The surface our binder covers is a patch of beta strands and neighbouring loops on an SH3 domain-containing protein. Two tryptophans lie on the strands, with greasy loop residues and several positively charged side chains around them.

Here is the target: MILASFALLLAAQGPAAAPALCPHAVIAGDASGRKTSVYRTPTIAAGKVGKLGRGTPVYVCGSRGDWLWVHFAQGRHACRGTGRGLDARYASTCAKGWVERRRVAVTAR

And here is the starting design, a helical minibinder of 63 residues: SSLSAAERKALRSAKNGGKKSRVLLRIVERFERRMDRLFESGGSAEELEQIFREYDAFLDENA

The predicted pose of the binder on its target:
Amino acid sequence: MILASFALLLAAQGPAAAPALCPHAVIAGDASGRKTSVYRTPTIAAGKVGKLGRGTPVYVCGSRGDWLWVHFAQGRHACRGTGRGLDARYASTCAKGWVERRRVAVTAR
Amino acid sequence: SSLSAAERKALRSAKNGGKKSRVLLRIVERFERRMDRLFESGGSAEELEQIFREYDAFLDENA
């Protein structure tokens, strides 16, 4: 009886689940403790649009090879998440840019 | 296609790195505006992936 109810809940969950839009992650940085640069395009030759300290929350909206496109809070650019990732109400106000994948750690929030 | 005819012409016509960088920045800003419109309209993860596929194609051609 209990096992059947549990199985039904799992089945109902699976087909209706949509992927999280822009999942949460955090800036992991590197061993040096230097801030992580945010770039306008996915290359270190590009102009920087920000620098983020370790532990800074980011929302991962895209990727290209060793680069992640992230949204984040900076100055006037409010940016918040929900339990499911980026809060869409803030998406257009967020600061945005490319960070190196190795500088980012996925976290559950 | 990922670029308009005007954008392709502007990139071909850019004679130095400064001009090329300005054209690329405008294209990046266009992709940013597309994402903003998608979020405002309640768009899906699949539509967001399409924007990034187009951006990836642009970077492959021009970066």

Every structure and binding effect we discuss is inferred by computation, not observed. The binder's second and third helices face the target. Mutations always refer to the binder, and each trial is built on, and compared with, the best design so far.

## Trial 1: positions 36 and 55

We begin with D36->H/Y55->M, which comes out far behind in the prediction. The binder's D36 forms a salt bridge with target K96, and its Y55 rests against target W98. The variant cannot be placed reliably, so we can only infer that losing the charge, the aromatic ring or both is costly.

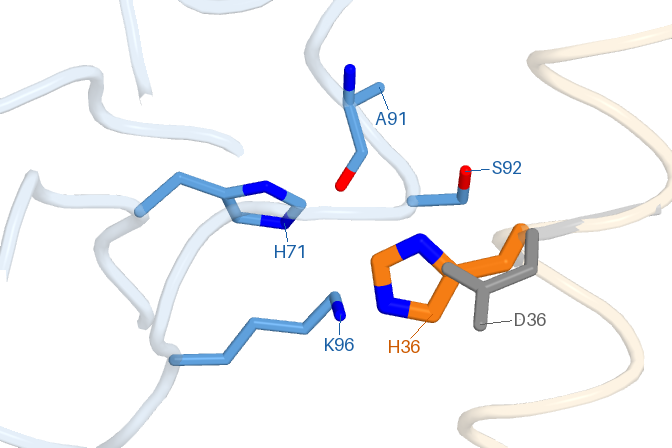
D36->H overlaid on the earlier pose, with the old side chain gray, the new one orange, and target H71, A91, S92 and K96 blue. Each close-up shows one of several predicted models, with close polar atoms joined by dashes; only those that persist from model to model count as bonds in the text.

## Trial 2: positions 25, 36 and 48

With L25->M/D36->P/L48->K, computed binding goes down sharply. The original leucines touch the target, L25 at R40 and L48 at L21 and C61. No dependable structure emerges, but proline probably disturbs helix 2 while removing the salt bridge, and lysine brings charge to a greasy spot.

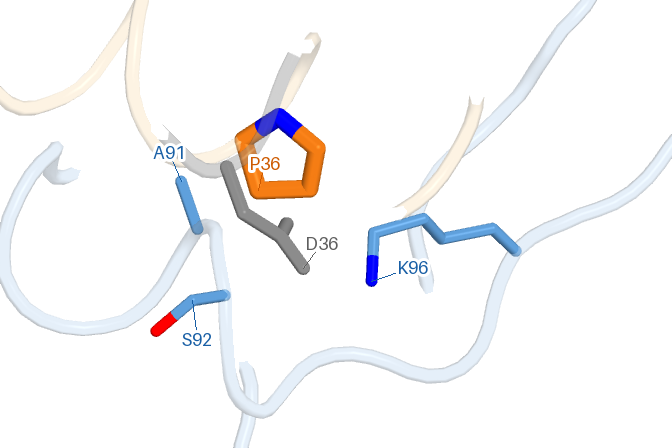
D36->P overlaid on the earlier pose, beside target A91, S92 and K96.

## Trial 3: positions 45, 48 and 60

A45->Q/L48->Y/D60->N, all on helix 3, underperforms in silico. The binder's A45 only grazes target P19 and L21, whereas its D60 pairs with target R64. The new contacts are uncertain. Asparagine gives up that charge pairing, and tyrosine may fit poorly in the leucine's place.

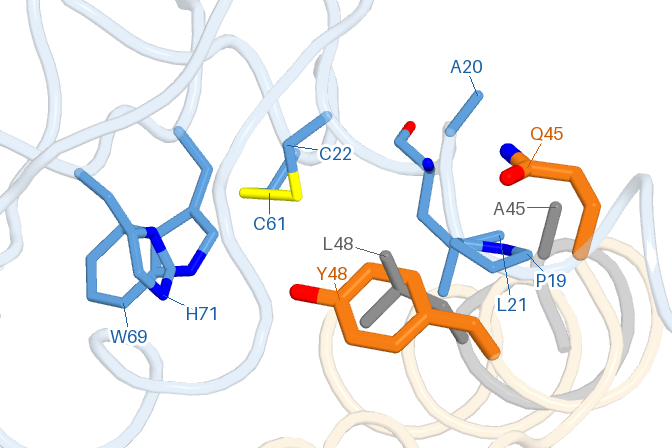
L48->Y and A45->Q near target P19, L21, C22 and C61.

## Trial 4: positions 52 and 60

Next is F52->L/D60->Q, and predicted affinity falls steeply. F52, on the binder's third helix, lies across target C61, G62, W69 and W98. Leucine plausibly covers less of this broad surface, but the salt bridge from position 60 goes too, and we have no trustworthy pose to consult.

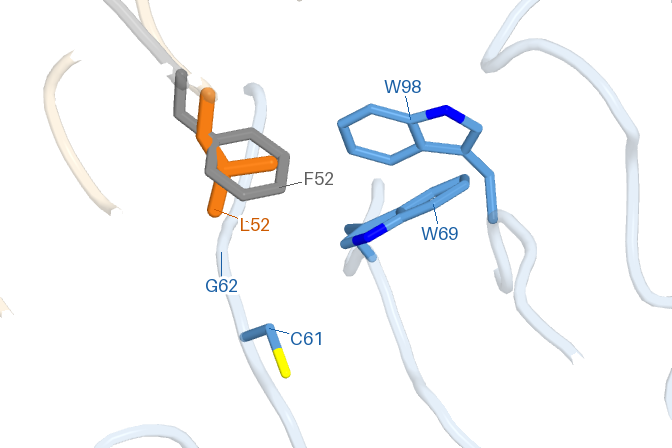
F52->L among target C61, G62, W69 and W98.

## Trial 5: positions 55, 56 and 60

Y55->Q/D56->Y/D60->W comes out behind in the prediction. Helix 3 surrenders both the ring that meets target W98 and the two aspartates that pair with target R64. Where the new aromatic groups settle is unclear, but they apparently fail to compensate.

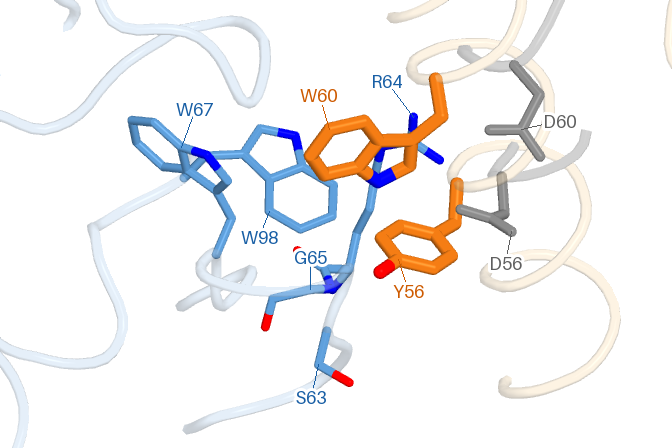
D56->Y and D60->W overlaid on the earlier pose, near target R64, W67 and W98.

## Trial 6: positions 29, 48 and 60

For E29->D/L48->M/D60->L, computed binding goes down. The binder's E29 merely brushes target R40, and its L48 sits against target L21 and C61. Both replacements are chemically mild, so suspicion falls on losing the charge opposite target R64, although the variant's placement is unresolved.

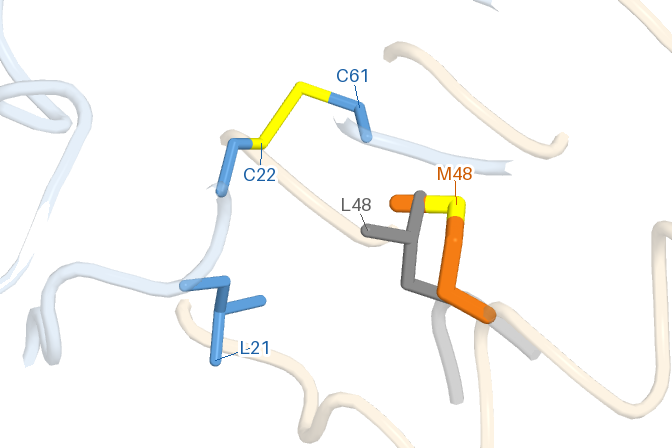
L48->M beside target L21, C22 and C61.

## Trial 7: positions 20, 56 and 59

K20->P/D56->V/L59->F comes out ahead in the prediction. In a binder loop, proline meets target A46, where lysine had no lasting partner. Valine trades a salt bridge for packing against target R64, and phenylalanine keeps the leucine's contacts with target P42 and R64 while adding T43. Extra nonpolar contact may explain the gain, though no single mutation can claim it. We carry all three forward.

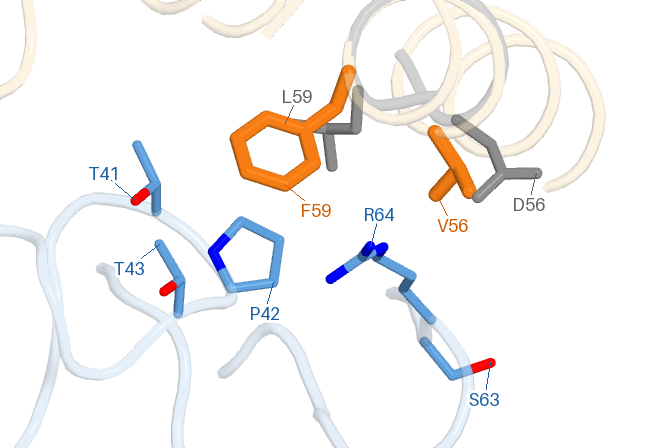
L59->F and D56->V with target P42, T43 and R64.

## Trial 8: positions 32, 39 and 55

On this new background, E32->D/F39->Q/Y55->L underperforms badly in silico. The binder's F39 nestles among target L21, C22, L86 and A91, while its E32 and Y55 lean on target W69 and W98, respectively. Without a reliable pose, we can only suggest that glutamine is too polar for that pocket and that the smaller side chains cover the tryptophans less well.

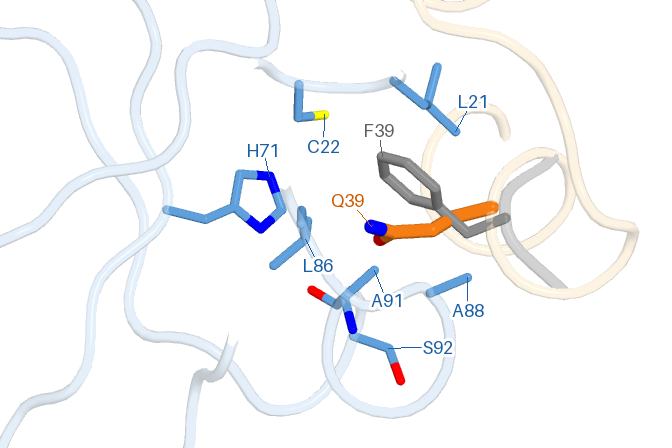
F39->Q overlaid on the earlier pose, among target L21, C22, L86 and A91.

## Trial 9: positions 28 and 35

After V28->M/M35->R on helix 2, predicted affinity falls a long way. The binder's V28 hardly reaches target R40 and T41, but its M35 lies against target W69. Arginine would put a positive charge on that nonpolar contact, near target K96. This is a plausible penalty, though the new arrangement is unknown.

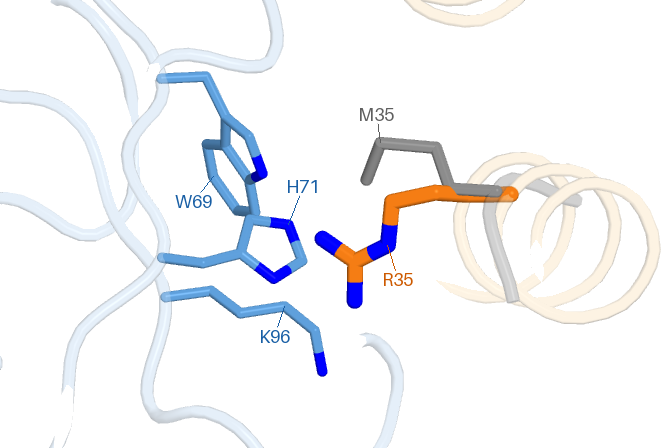
M35->R overlaid on the earlier pose, by target W69, H71 and K96.

## Trial 10: positions 7, 38 and 52

E7->A/L38->V/F52->M ends up behind in the prediction, with no settled pose. Of these binder residues, only F52 steadily touches the target. Flexible methionine may be a poor substitute for a flat ring beside the tryptophans, although the other mutations could affect the binder's own fold.

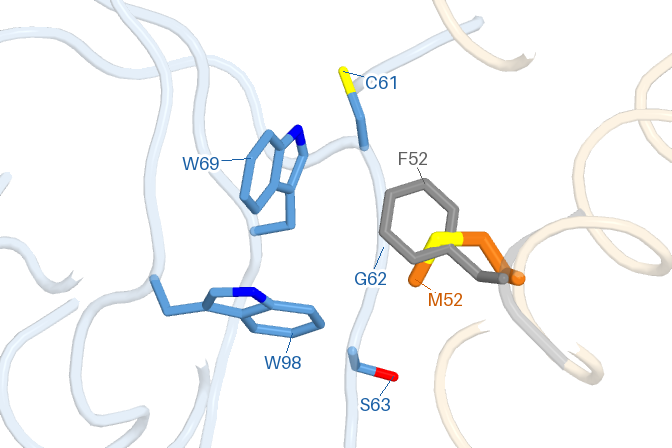
F52->M overlaid on the earlier pose, against target G62, W69 and W98.

## Trial 11: positions 25, 36 and 60

L25->D/D36->Q/D60->E sends computed binding far down. In the best design so far, L25 skims target R40, D36 touches target S92, and D60 pairs with target R64. Glutamate preserves the charge at 60, so length may matter there, or the harm may come from helix 2. The modelling is too uncertain to say.

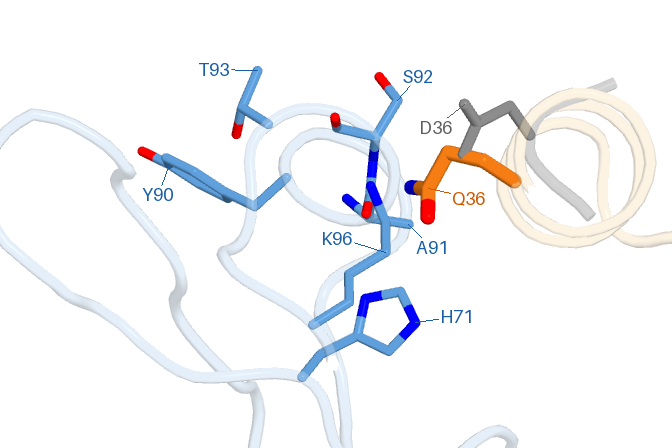
D36->Q overlaid on the earlier pose, near target H71, S92 and K96.

## Trial 12: positions 39, 55 and 56

Now take F39->I/Y55->I/V56->Q, which strongly underperforms in silico. The binder loses one ring from the pocket around target L21 and another from target W98, and its valine against target R64 becomes polar. We cannot locate the new side chains, but branched isoleucine may have an unsuitable shape despite being hydrophobic.

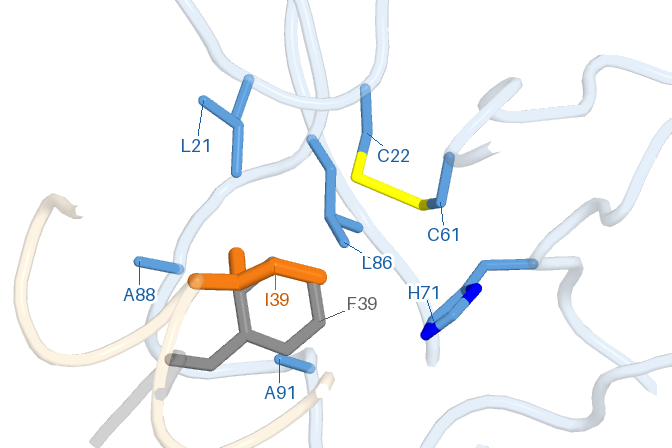
F39->I among target L21, C22, L86 and A91.

## Trial 13: positions 39, 49 and 63

With F39->M/E49->Q/A63->L, predicted affinity rises sharply. Methionine keeps target L21 and A91 but lets go of C22 and L86. Position 49 has no steady partner before or after, while the terminal leucine reaches target P42, which alanine did not.

Elsewhere, binder D36 and E40 gain contact with target A91, and E40 hydrogen bonds to the backbone of target S92. Binder F52 and F59 lose target C61 and T43, respectively. Perhaps methionine lets helix 2 settle differently while leucine secures the chain's end. All three mutations stay.

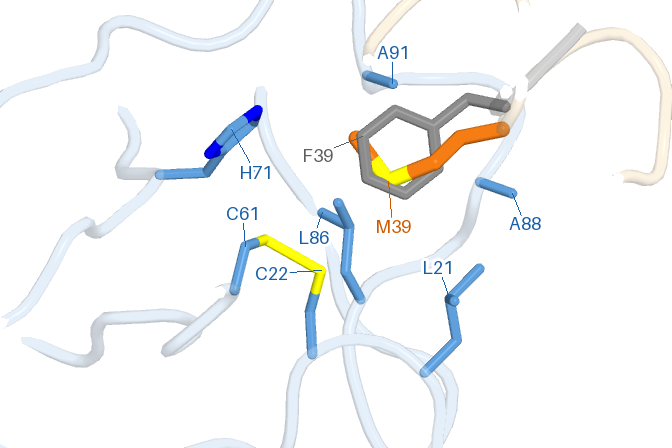
F39->M with target L21, C22, L86 and A91.

## Trial 14: positions 29 and 59

E29->S/F59->L outperforms the best design so far in silico. Serine hydrogen bonds to target R40, which glutamate only brushed. Leucine, back at 59, retains target P42 and W98 but drops T41 and R64. Hydrogen bonds also appear from binder Y55 to target W98, and from binder E40 to the backbone of target A91, replacing a packing contact. The smaller residues may allow a better fit, and we keep both.

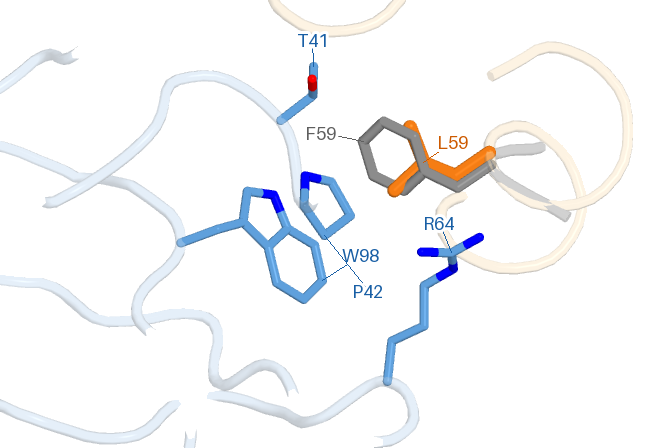
F59->L beside target T41, P42, R64 and W98.

## Trial 15: positions 25, 40 and 56

L25->I/E40->F/V56->Y lands far behind in the prediction. E40, on the binder's second helix, touches target R89 and hydrogen bonds to target S92 and the backbone of A91 and S92. A phenylalanine side chain cannot make those bonds. Still, the pose is doubtful, and the mutations at peripheral L25 and at V56, against target R64, may contribute.

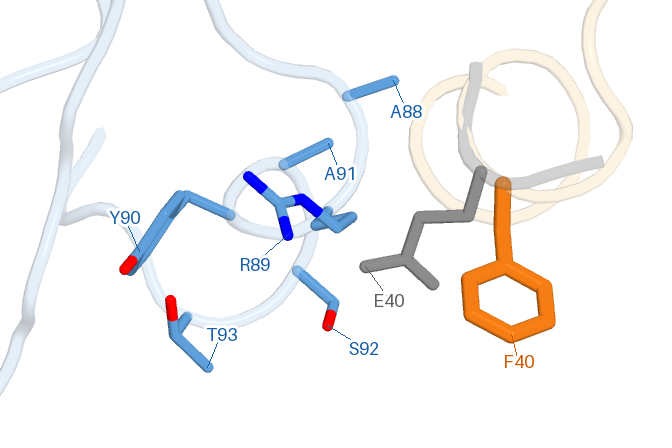
E40->F beside target R89, A91 and S92.

## Trial 16: positions 40 and 59

Under E40->A/L59->R, computed binding goes down steeply. Alanine removes the same hydrogen-bonding group, while arginine replaces a leucine resting on target P42 and W98, close to the target's positive R64. Either could be damaging, and no convincing structure separates them.

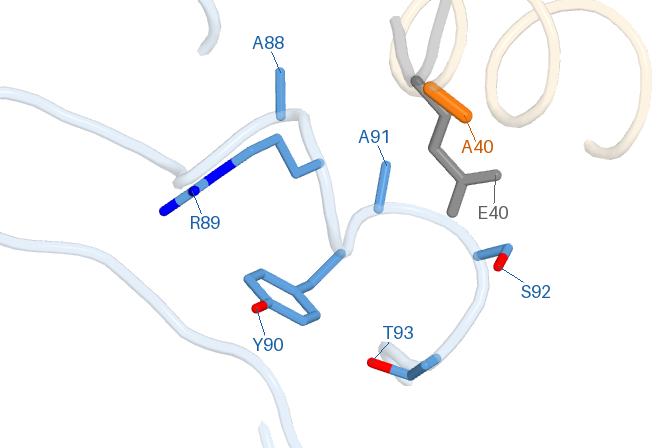
E40->A overlaid on the earlier pose, near target R89, A91 and S92.

## Trial 17: positions 18 and 29

G18->Y/S29->E leaves predicted affinity about the same. The loop tyrosine, like glycine, scarcely meets target A45. Glutamate forfeits the hydrogen bond to target R40, binder P20 loses target T41, and binder E40 swaps its bond to target A91 for packing. These contacts seem dispensable, hinting that leucine mattered more than serine in trial 14. Neither mutation is kept.

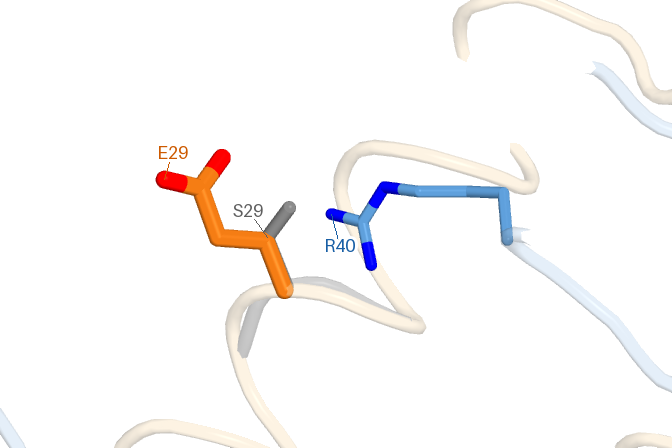
S29->E opposite target R40.

## Trial 18: positions 3, 23 and 24

L3->F/V23->L/L24->F comes out roughly level in the prediction. Binder positions 3 and 23 remain without steady target contacts. F24 rests on target T41, which leucine only grazed, but binder P20 loses target T41 and A46. Gain and loss may cancel, and the best design so far stands.

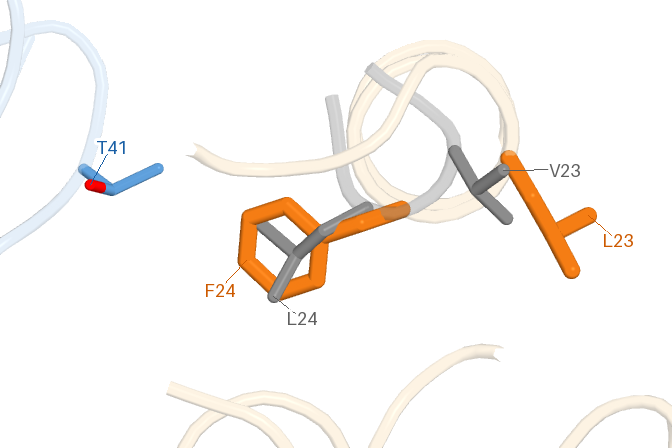
L24->F and V23->L with target T41.

## What this target wants

The overall best is the design from trial 14, far ahead of the start in the prediction and with a confidently modelled interface. It carries K20->P/E29->S/F39->M/E49->Q/D56->V/A63->L.

Its sequence is: SSLSAAERKALRSAKNGGKPSRVLLRIVSRFERRMDRLMESGGSAEELQQIFREYVAFLDENL

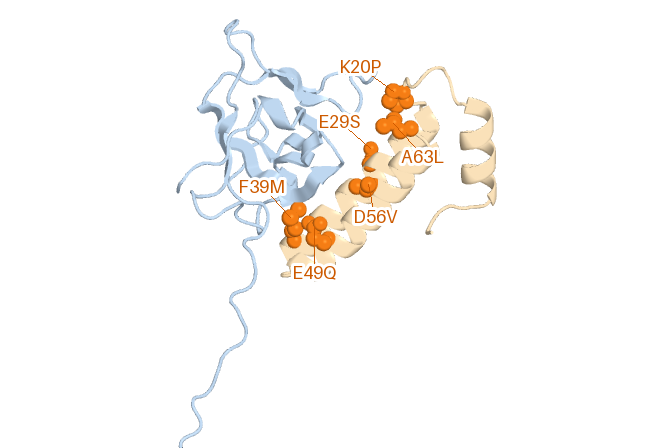
The final complex, with the target pale blue, the binder pale orange, and side chains that differ from the start as orange spheres.

Because mutations always came in groups, our lessons about single positions are inferences. At the centre, the predictions favor covering the target's W69 and W98 with aromatic F52 and Y55 and nonpolar M35. Beside target L21, they favor leucine at binder position 48 and flexible methionine at 39. Binder L59 and L63 cover target P42, and compact V56 suits the flank of target R64.

Around this core, the predictions favor well-placed acids on the binder: D36 facing target K96, D60 facing target R64, E32 between target R40 and W69, and E40 hydrogen bonding to the target's A91 and S92. The contacts from binder positions 20 and 29 appear more negotiable.

They disfavor positive charges at binder positions 35, 48 and 59, proline in the middle of helix 2, losing the rings at 52 and 55, and replacing the acids at 36, 40 and 60.